Recognition of Aec77 by a nanobody

Aec77 is a bacterial protein, and the target used here may represent a single domain of it. Its sequence was: MFGDSGGQSSYSLRVVDESDRTSADCTPPFVALTGIRCSTAHITETDNAWLYSLSHQTSDFGESEWIHFTGTGYLLRTDAWSYPVLRLKRLGLSKTFRRLVVTLIRRYGVSLIHLDASAGYLPGLPTFDW

The site lay along a helical stretch of the target and extended onto neighbouring strands and loops. The binder was a nanobody of 115 residues, which started as: QVQLQESGGGLVQAGGSLRLSCAVSGITFSLYQFYWYRQAPGKQRELVAIIAKSGSTEYADSAKGRFTISRDNTKNTVYLQMDNLKPEDTAVYYCNAFRNWIQYWGQGTQVTVSS

Folding the sequences together gives this model.
Amino acid sequence: MFGDSGGQSSYSLRVVDESDRTSADCTPPFVALTGIRCSTAHITETDNAWLYSLSHQTSDFGESEWIHFTGTGYLLRTDAWSYPVLRLKRLGLSKTFRRLVVTLIRRYGVSLIHLDASAGYLPGLPTFDW
Amino acid sequence: QVQLQESGGGLVQAGGSLRLSCAVSGITFSLYQFYWYRQAPGKQRELVAIIAKSGSTEYADSAKGRFTISRDNTKNTVYLQMDNLKPEDTAVYYCNAFRNWIQYWGQGTQVTVSS
């Protein structure tokens, strides 16, 4: 299910057995993540430009591991941040975008946000024409 | 065939000004948003300025107050006015057109700011 996809975090470990000949404790580390997929129409054009730039940066500080360009959108890991609103503000993302992220975390309990151009709209959230 | 042709680069002394142009053909210009990016030697390409279809603009912190992006839909041209240039602004500047997750890039124009 979560093969080599990103999203390493400190959730409770789940045992996934492996070895066929040794019964030594194989404690395969995996992290189950809860995500939501929704339309890129929920972000502004200017925030899209910033997300595109951030998703294509190489960083020695690991900041590029929170956002991945997917060709028609982005995959965001909010569990990589101790202080997601402050981090997004420091990166230059608008108040509108920061409110979207907080709303998704609070309303849906997700640590992974997949913004995709072909995804549907979420109820009660603003959309932007671009 | 789509073409984005940057021009207006060159050598300028610190404190000087340059105006870059990006002439666009092969698309319906008014339907696109446009960006200026730059890339200095040994560095990642970075966003400098954005102009939306509506004409709304945004700027990277390094460009705020010094650079102005604009568009002329009748001439199918995007501009970057760069004032109070600094040696740190030395880079190849690229125009980018974006619509519906399809992008086109220009070839770039060199800007060199001497101290």

Residues are numbered sequentially along each chain, not by an antibody convention. All structures and binding outcomes described here were computed rather than measured.

In the starting model, the binder's CDR1 and CDR2 loops and part of its framework met the target's helical residues E45, T46, A49 and W50, and the framework also reached target Q57 and T58. CDR3 lay against target Y52 and a patch that included F69, Y74 and W130. Each mutant was made from the best design up to that point, called the reference, and compared with it.

The W101Q mutant, altered in CDR3, was predicted to show weaker binding than the starting design. The tryptophan had rested against target T40, F69, T72, G73, Y74, A117 and W130. With glutamine, the complex could not be modelled reliably, so its contacts were unknown. A smaller, polar side chain was presumably a poor substitute for a broad indole ring on this partly aromatic surface. W101 stayed.

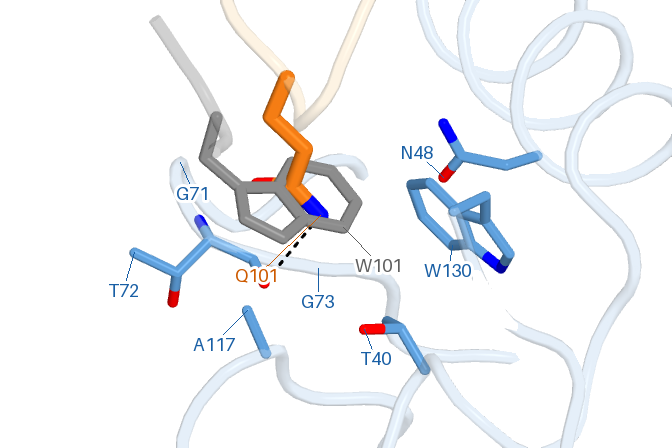
W101Q beside target T40, N48, T72, A117 and W130, with the old side chain in gray, the new one in orange and target residues in blue. Dashes in these pictures mark polar contacts in a single prediction; the discussion ignores those that don't recur across predictions.

The computed outcome of Q103Y, also in CDR3, was a more stable complex. Glutamine had both touched target Y52 and formed a hydrogen bond with it. Tyrosine gave up the bond but lay against target F69 as well as Y52, which suggested that contact between rings was worth more here than the polar link. This mutant became the reference.

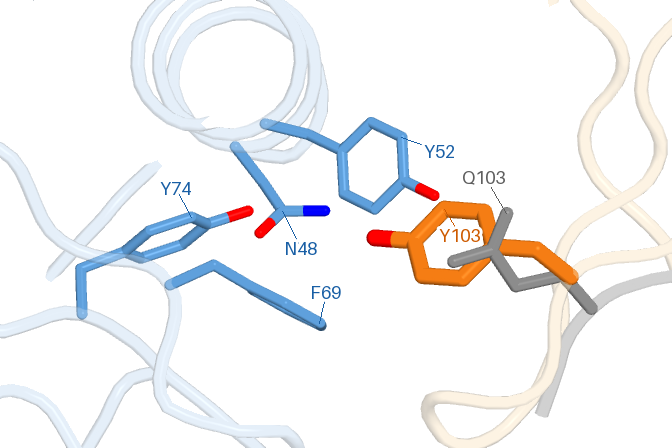
Q103Y with target N48, Y52, F69 and Y74.

With W101F in place, the binder was expected to underperform the reference. Phenylalanine kept most of the tryptophan's partners but lost target N48, which the indole touched in the reference. The smaller ring probably filled the site less completely, and the mutation was dropped.

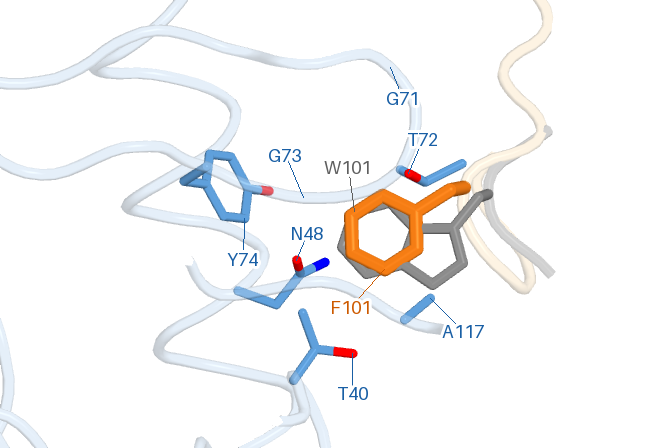
W101F among target T40, N48, T72, Y74 and A117.

Introducing Q33S into CDR1 gave a large improvement in predicted binding. Glutamine had simply leaned on target E45, whereas serine formed a hydrogen bond with it. Elsewhere, binder Q44 gained contact with target T58. A short hydroxyl side chain may have engaged the carboxylate while letting the binder settle closer to the helix. S33 was carried forward with Y103.

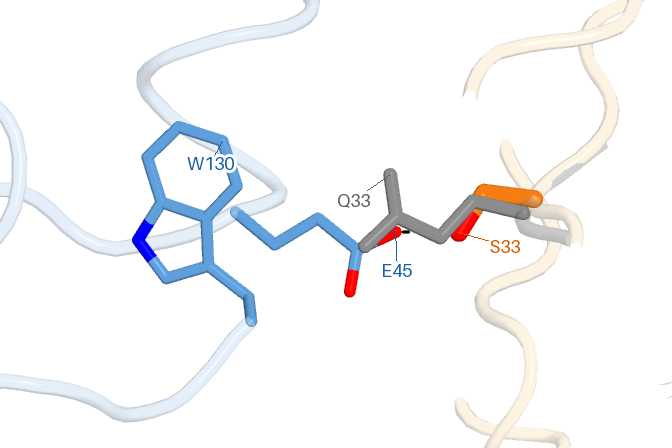
Q33S with target E45 and W130.

Set against this reference, the CDR3 mutant F98H was computed to be about equivalent. Histidine lay against target W130 just as phenylalanine had, so a compact, flat ring appeared sufficient even when it was more polar. With no clear gain, F98 was retained.

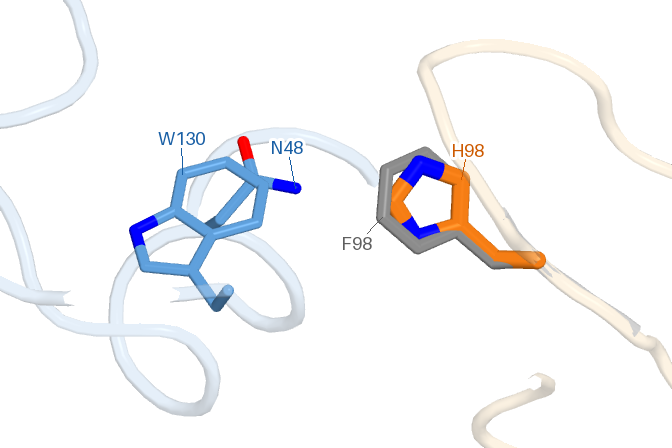
F98H with target N48 and W130.

It was E58M, in CDR2, that came next, and the result was modelled as a looser binder. Glutamate had touched target T46 and accepted a hydrogen bond from target W50. Methionine only grazed T46, and binder Q44 lost a hydrogen bond to target T58. Removing a good acceptor for the indole NH of W50 was a likely cause of the decline. E58 was kept.

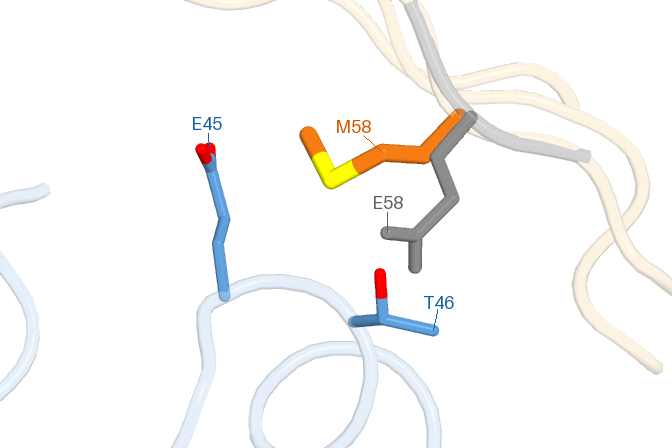
E58M near target E45 and T46, with the old binder laid onto the new pose.

The Y103R mutant was predicted to bind on par with the reference. Arginine preserved the contact with target Y52, although the binder's framework residue Y37 lost its contact with target S53. The flat, cationic guanidinium group can lie against an aromatic ring, which may have let it stand in for tyrosine. The reference did not change.

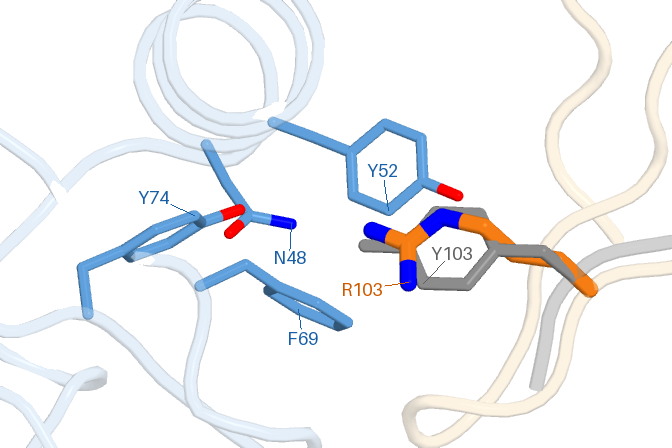
Y103R with target N48, Y52, F69 and Y74.

The modelled effect of F98Y was to destabilize the complex. The ring still met target W130, but the added hydroxyl gained no hydrogen bond, and binder Q44 lost one to target T58. Since histidine had been tolerated, the extra length seemed a likelier fault than polarity alone, though the local contacts did not settle this. F98 remained.

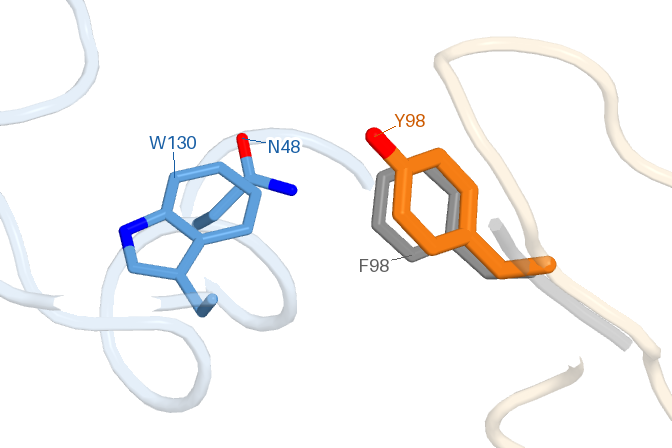
F98Y with target N48 and W130.

When it carried W101Y, the binder was expected to fall short of the reference. Yet tyrosine reached the same target residues as tryptophan and added a hydrogen bond to target N48. Elsewhere, binder W105 gained contact with target Y52, while binder Y37 parted from target S53. These changes did not readily explain the loss. As with phenylalanine, a single ring may have covered the patch less fully than the indole, which was retained.

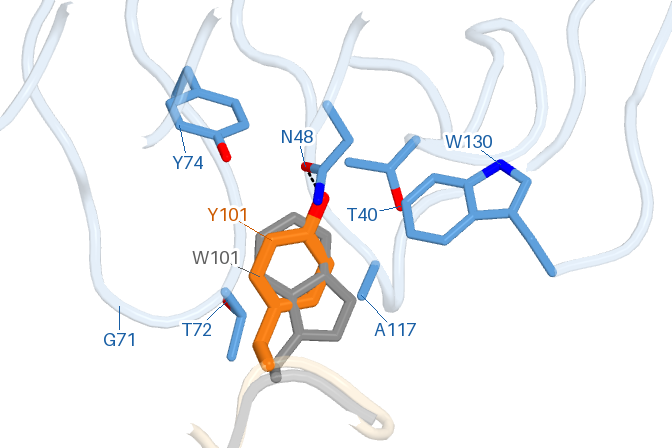
W101Y among target T40, N48, T72, Y74, A117 and W130.

Introducing S33R brought a steep decline in predicted binding. Arginine replaced the serine's hydrogen bond with a salt bridge to target E45 and also reached target W130. Framework contacts shifted as well: binder Y37, Q44 and R45 gained hydrogen bonds to target A49, E63 and S53, respectively, while Q44 lost both its packing and its hydrogen bonds with target T58. The long side chain had probably pushed the binder into a poorer fit, at a cost that the paired charges could not repay. S33 stayed.

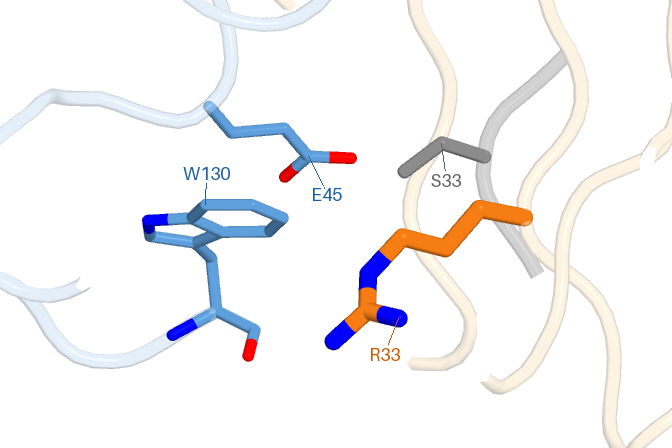
S33R with target E45 and W130.

Compared with the reference, Y103I was computed to be worse. Isoleucine still touched target Y52, but binder W101 lost its contact with target N48. Tyrosine and arginine both offer a flat group well out from the backbone, and a shorter, branched side chain apparently could not do the same job, however hydrophobic it was. Y103 was kept.

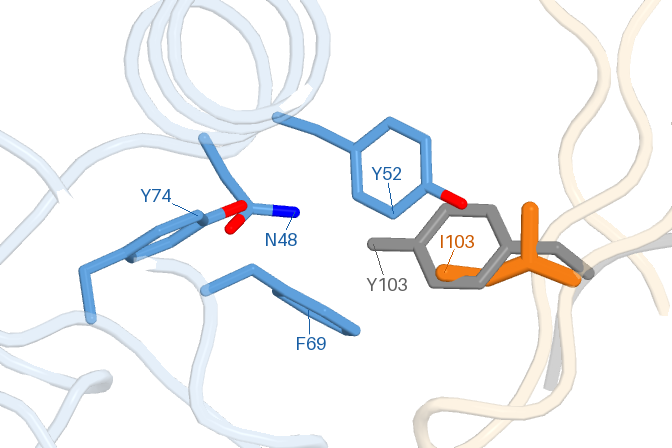
Y103I with target N48, Y52, F69 and Y74.

The next mutation evaluated was Y59E, in CDR2, and it gave a binder modelled as about as tight as the reference. Both side chains made only glancing contact with target W50. The position seemed too peripheral for even the exchange of a ring for a charge to matter, and the mutation was not adopted.

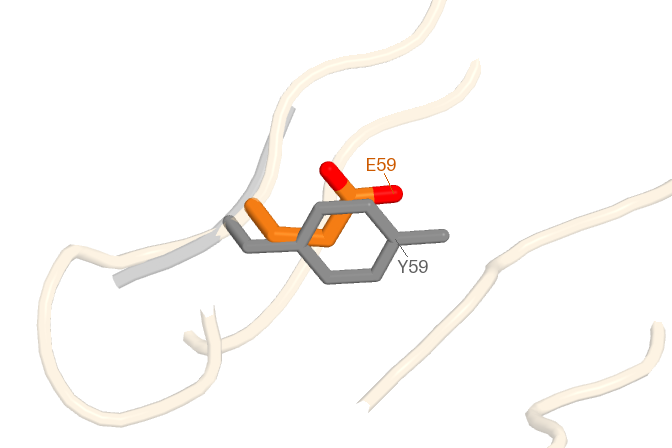
Y59E, with no target residue close enough to be drawn.

The S33E mutant was predicted to show far weaker binding than the reference. No dependable model of its complex emerged, so its contacts could not be compared with the serine's hydrogen bond to target E45. Plausibly, glutamate brought both extra bulk and a repelling negative charge to that carboxylate. Serine was again retained.

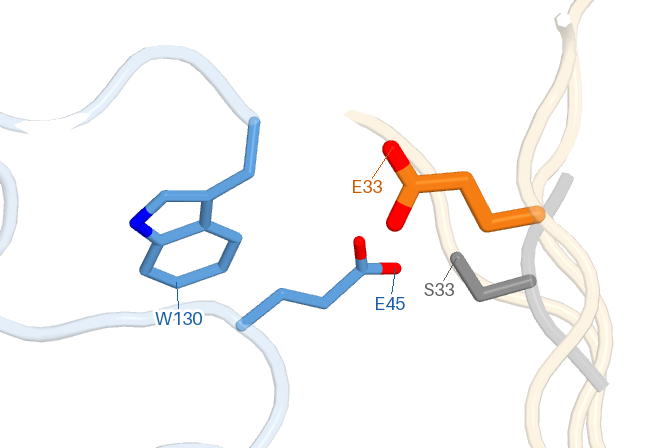
S33E with target E45 and W130.

The computed outcome of A52L, in CDR2, was a stabilized complex. Alanine had scarcely reached target E45, whereas leucine fitted against both E45 and T46. The backbone of binder R45 also gained a hydrogen bond to target Q57. Glutamate and threonine have nonpolar carbon surface as well as polar groups, and leucine probably filled a gap beside it. L52 joined S33 and Y103 in the reference.

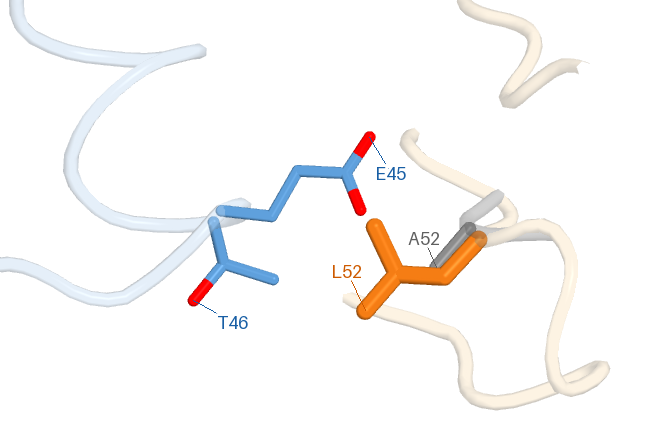
A52L with target E45 and T46.

With L52R included, the binder was expected to fall far behind the reference. Arginine formed a salt bridge with target E45 and a hydrogen bond with target T46, but no longer packed against the latter. Binder Y35 and Y37 gained hydrogen bonds to target E45 and A49, respectively, while binder Q44 lost its hold on target T58 and binder L47 parted from target S53. As at position 33, accommodating an arginine near E45 appeared to unsettle the framework contacts. L52 stayed.

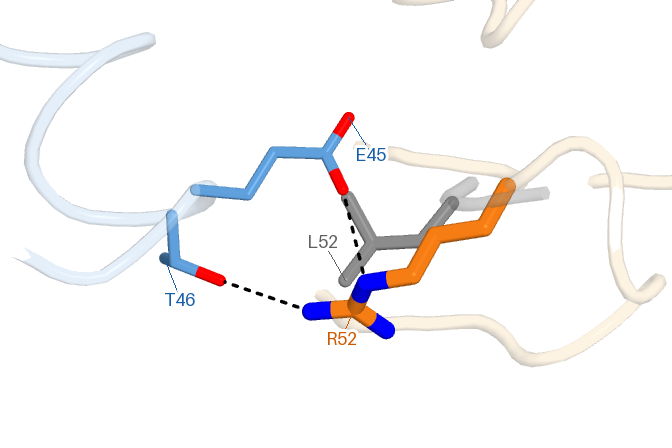
L52R with target E45 and T46.

Introducing L52V produced no appreciable shift in predicted binding. Valine kept the contact with target E45, although the one with target T46 was lost, as was the backbone hydrogen bond between binder R45 and target Q57. Modest nonpolar bulk against E45 thus seemed to supply most of the advantage over alanine. Leucine was retained.

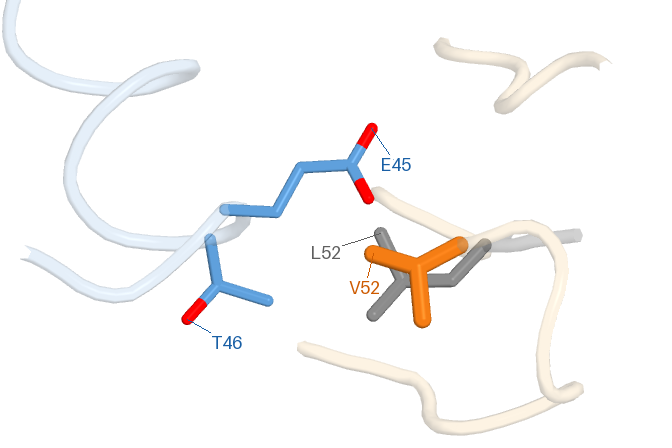
L52V with target E45 and T46.

The best design overall was Q33S/A52L/Q103Y. It had a confidently modelled interface and was predicted to bind far better than the starting nanobody. Its sequence was: QVQLQESGGGLVQAGGSLRLSCAVSGITFSLYSFYWYRQAPGKQRELVAIILKSGSTEYADSAKGRFTISRDNTKNTVYLQMDNLKPEDTAVYYCNAFRNWIYYWGQGTQVTVSS

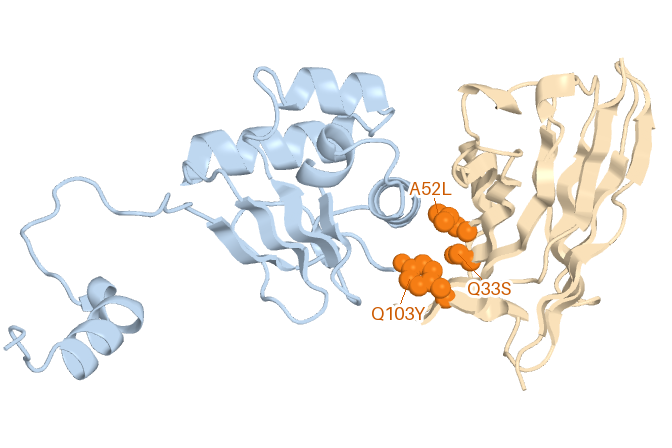
The whole Q33S/A52L/Q103Y complex, with the target in pale blue, the binder in pale orange and the side chains that differ from the start as orange spheres.

The predictions favored a binder that covered the target's aromatic patch with CDR3 and fitted closely along its helical stretch. In CDR3, they preferred tryptophan at 101 to every replacement tried, a compact ring such as phenylalanine or histidine at 98 against target W130, and tyrosine or arginine at 103 against target Y52. Around target E45, they favored a small hydrogen bond donor, serine, at 33 and a medium aliphatic side chain, leucine or valine, at 52. Glutamate at 58 supplied an acceptor for target W50, while position 59 appeared to matter little. Binder Y35, Y37, Q44, R45, L47, I50 and A60 completed the interface but were not varied.

The predictions disfavored smaller side chains at 101, tyrosine at 98, glutamine or isoleucine at 103, methionine at 58 and, most strongly, long charged side chains at 33 or arginine at 52. Beside target E45, a side chain of suitable size was expected to serve better than one that formed a salt bridge.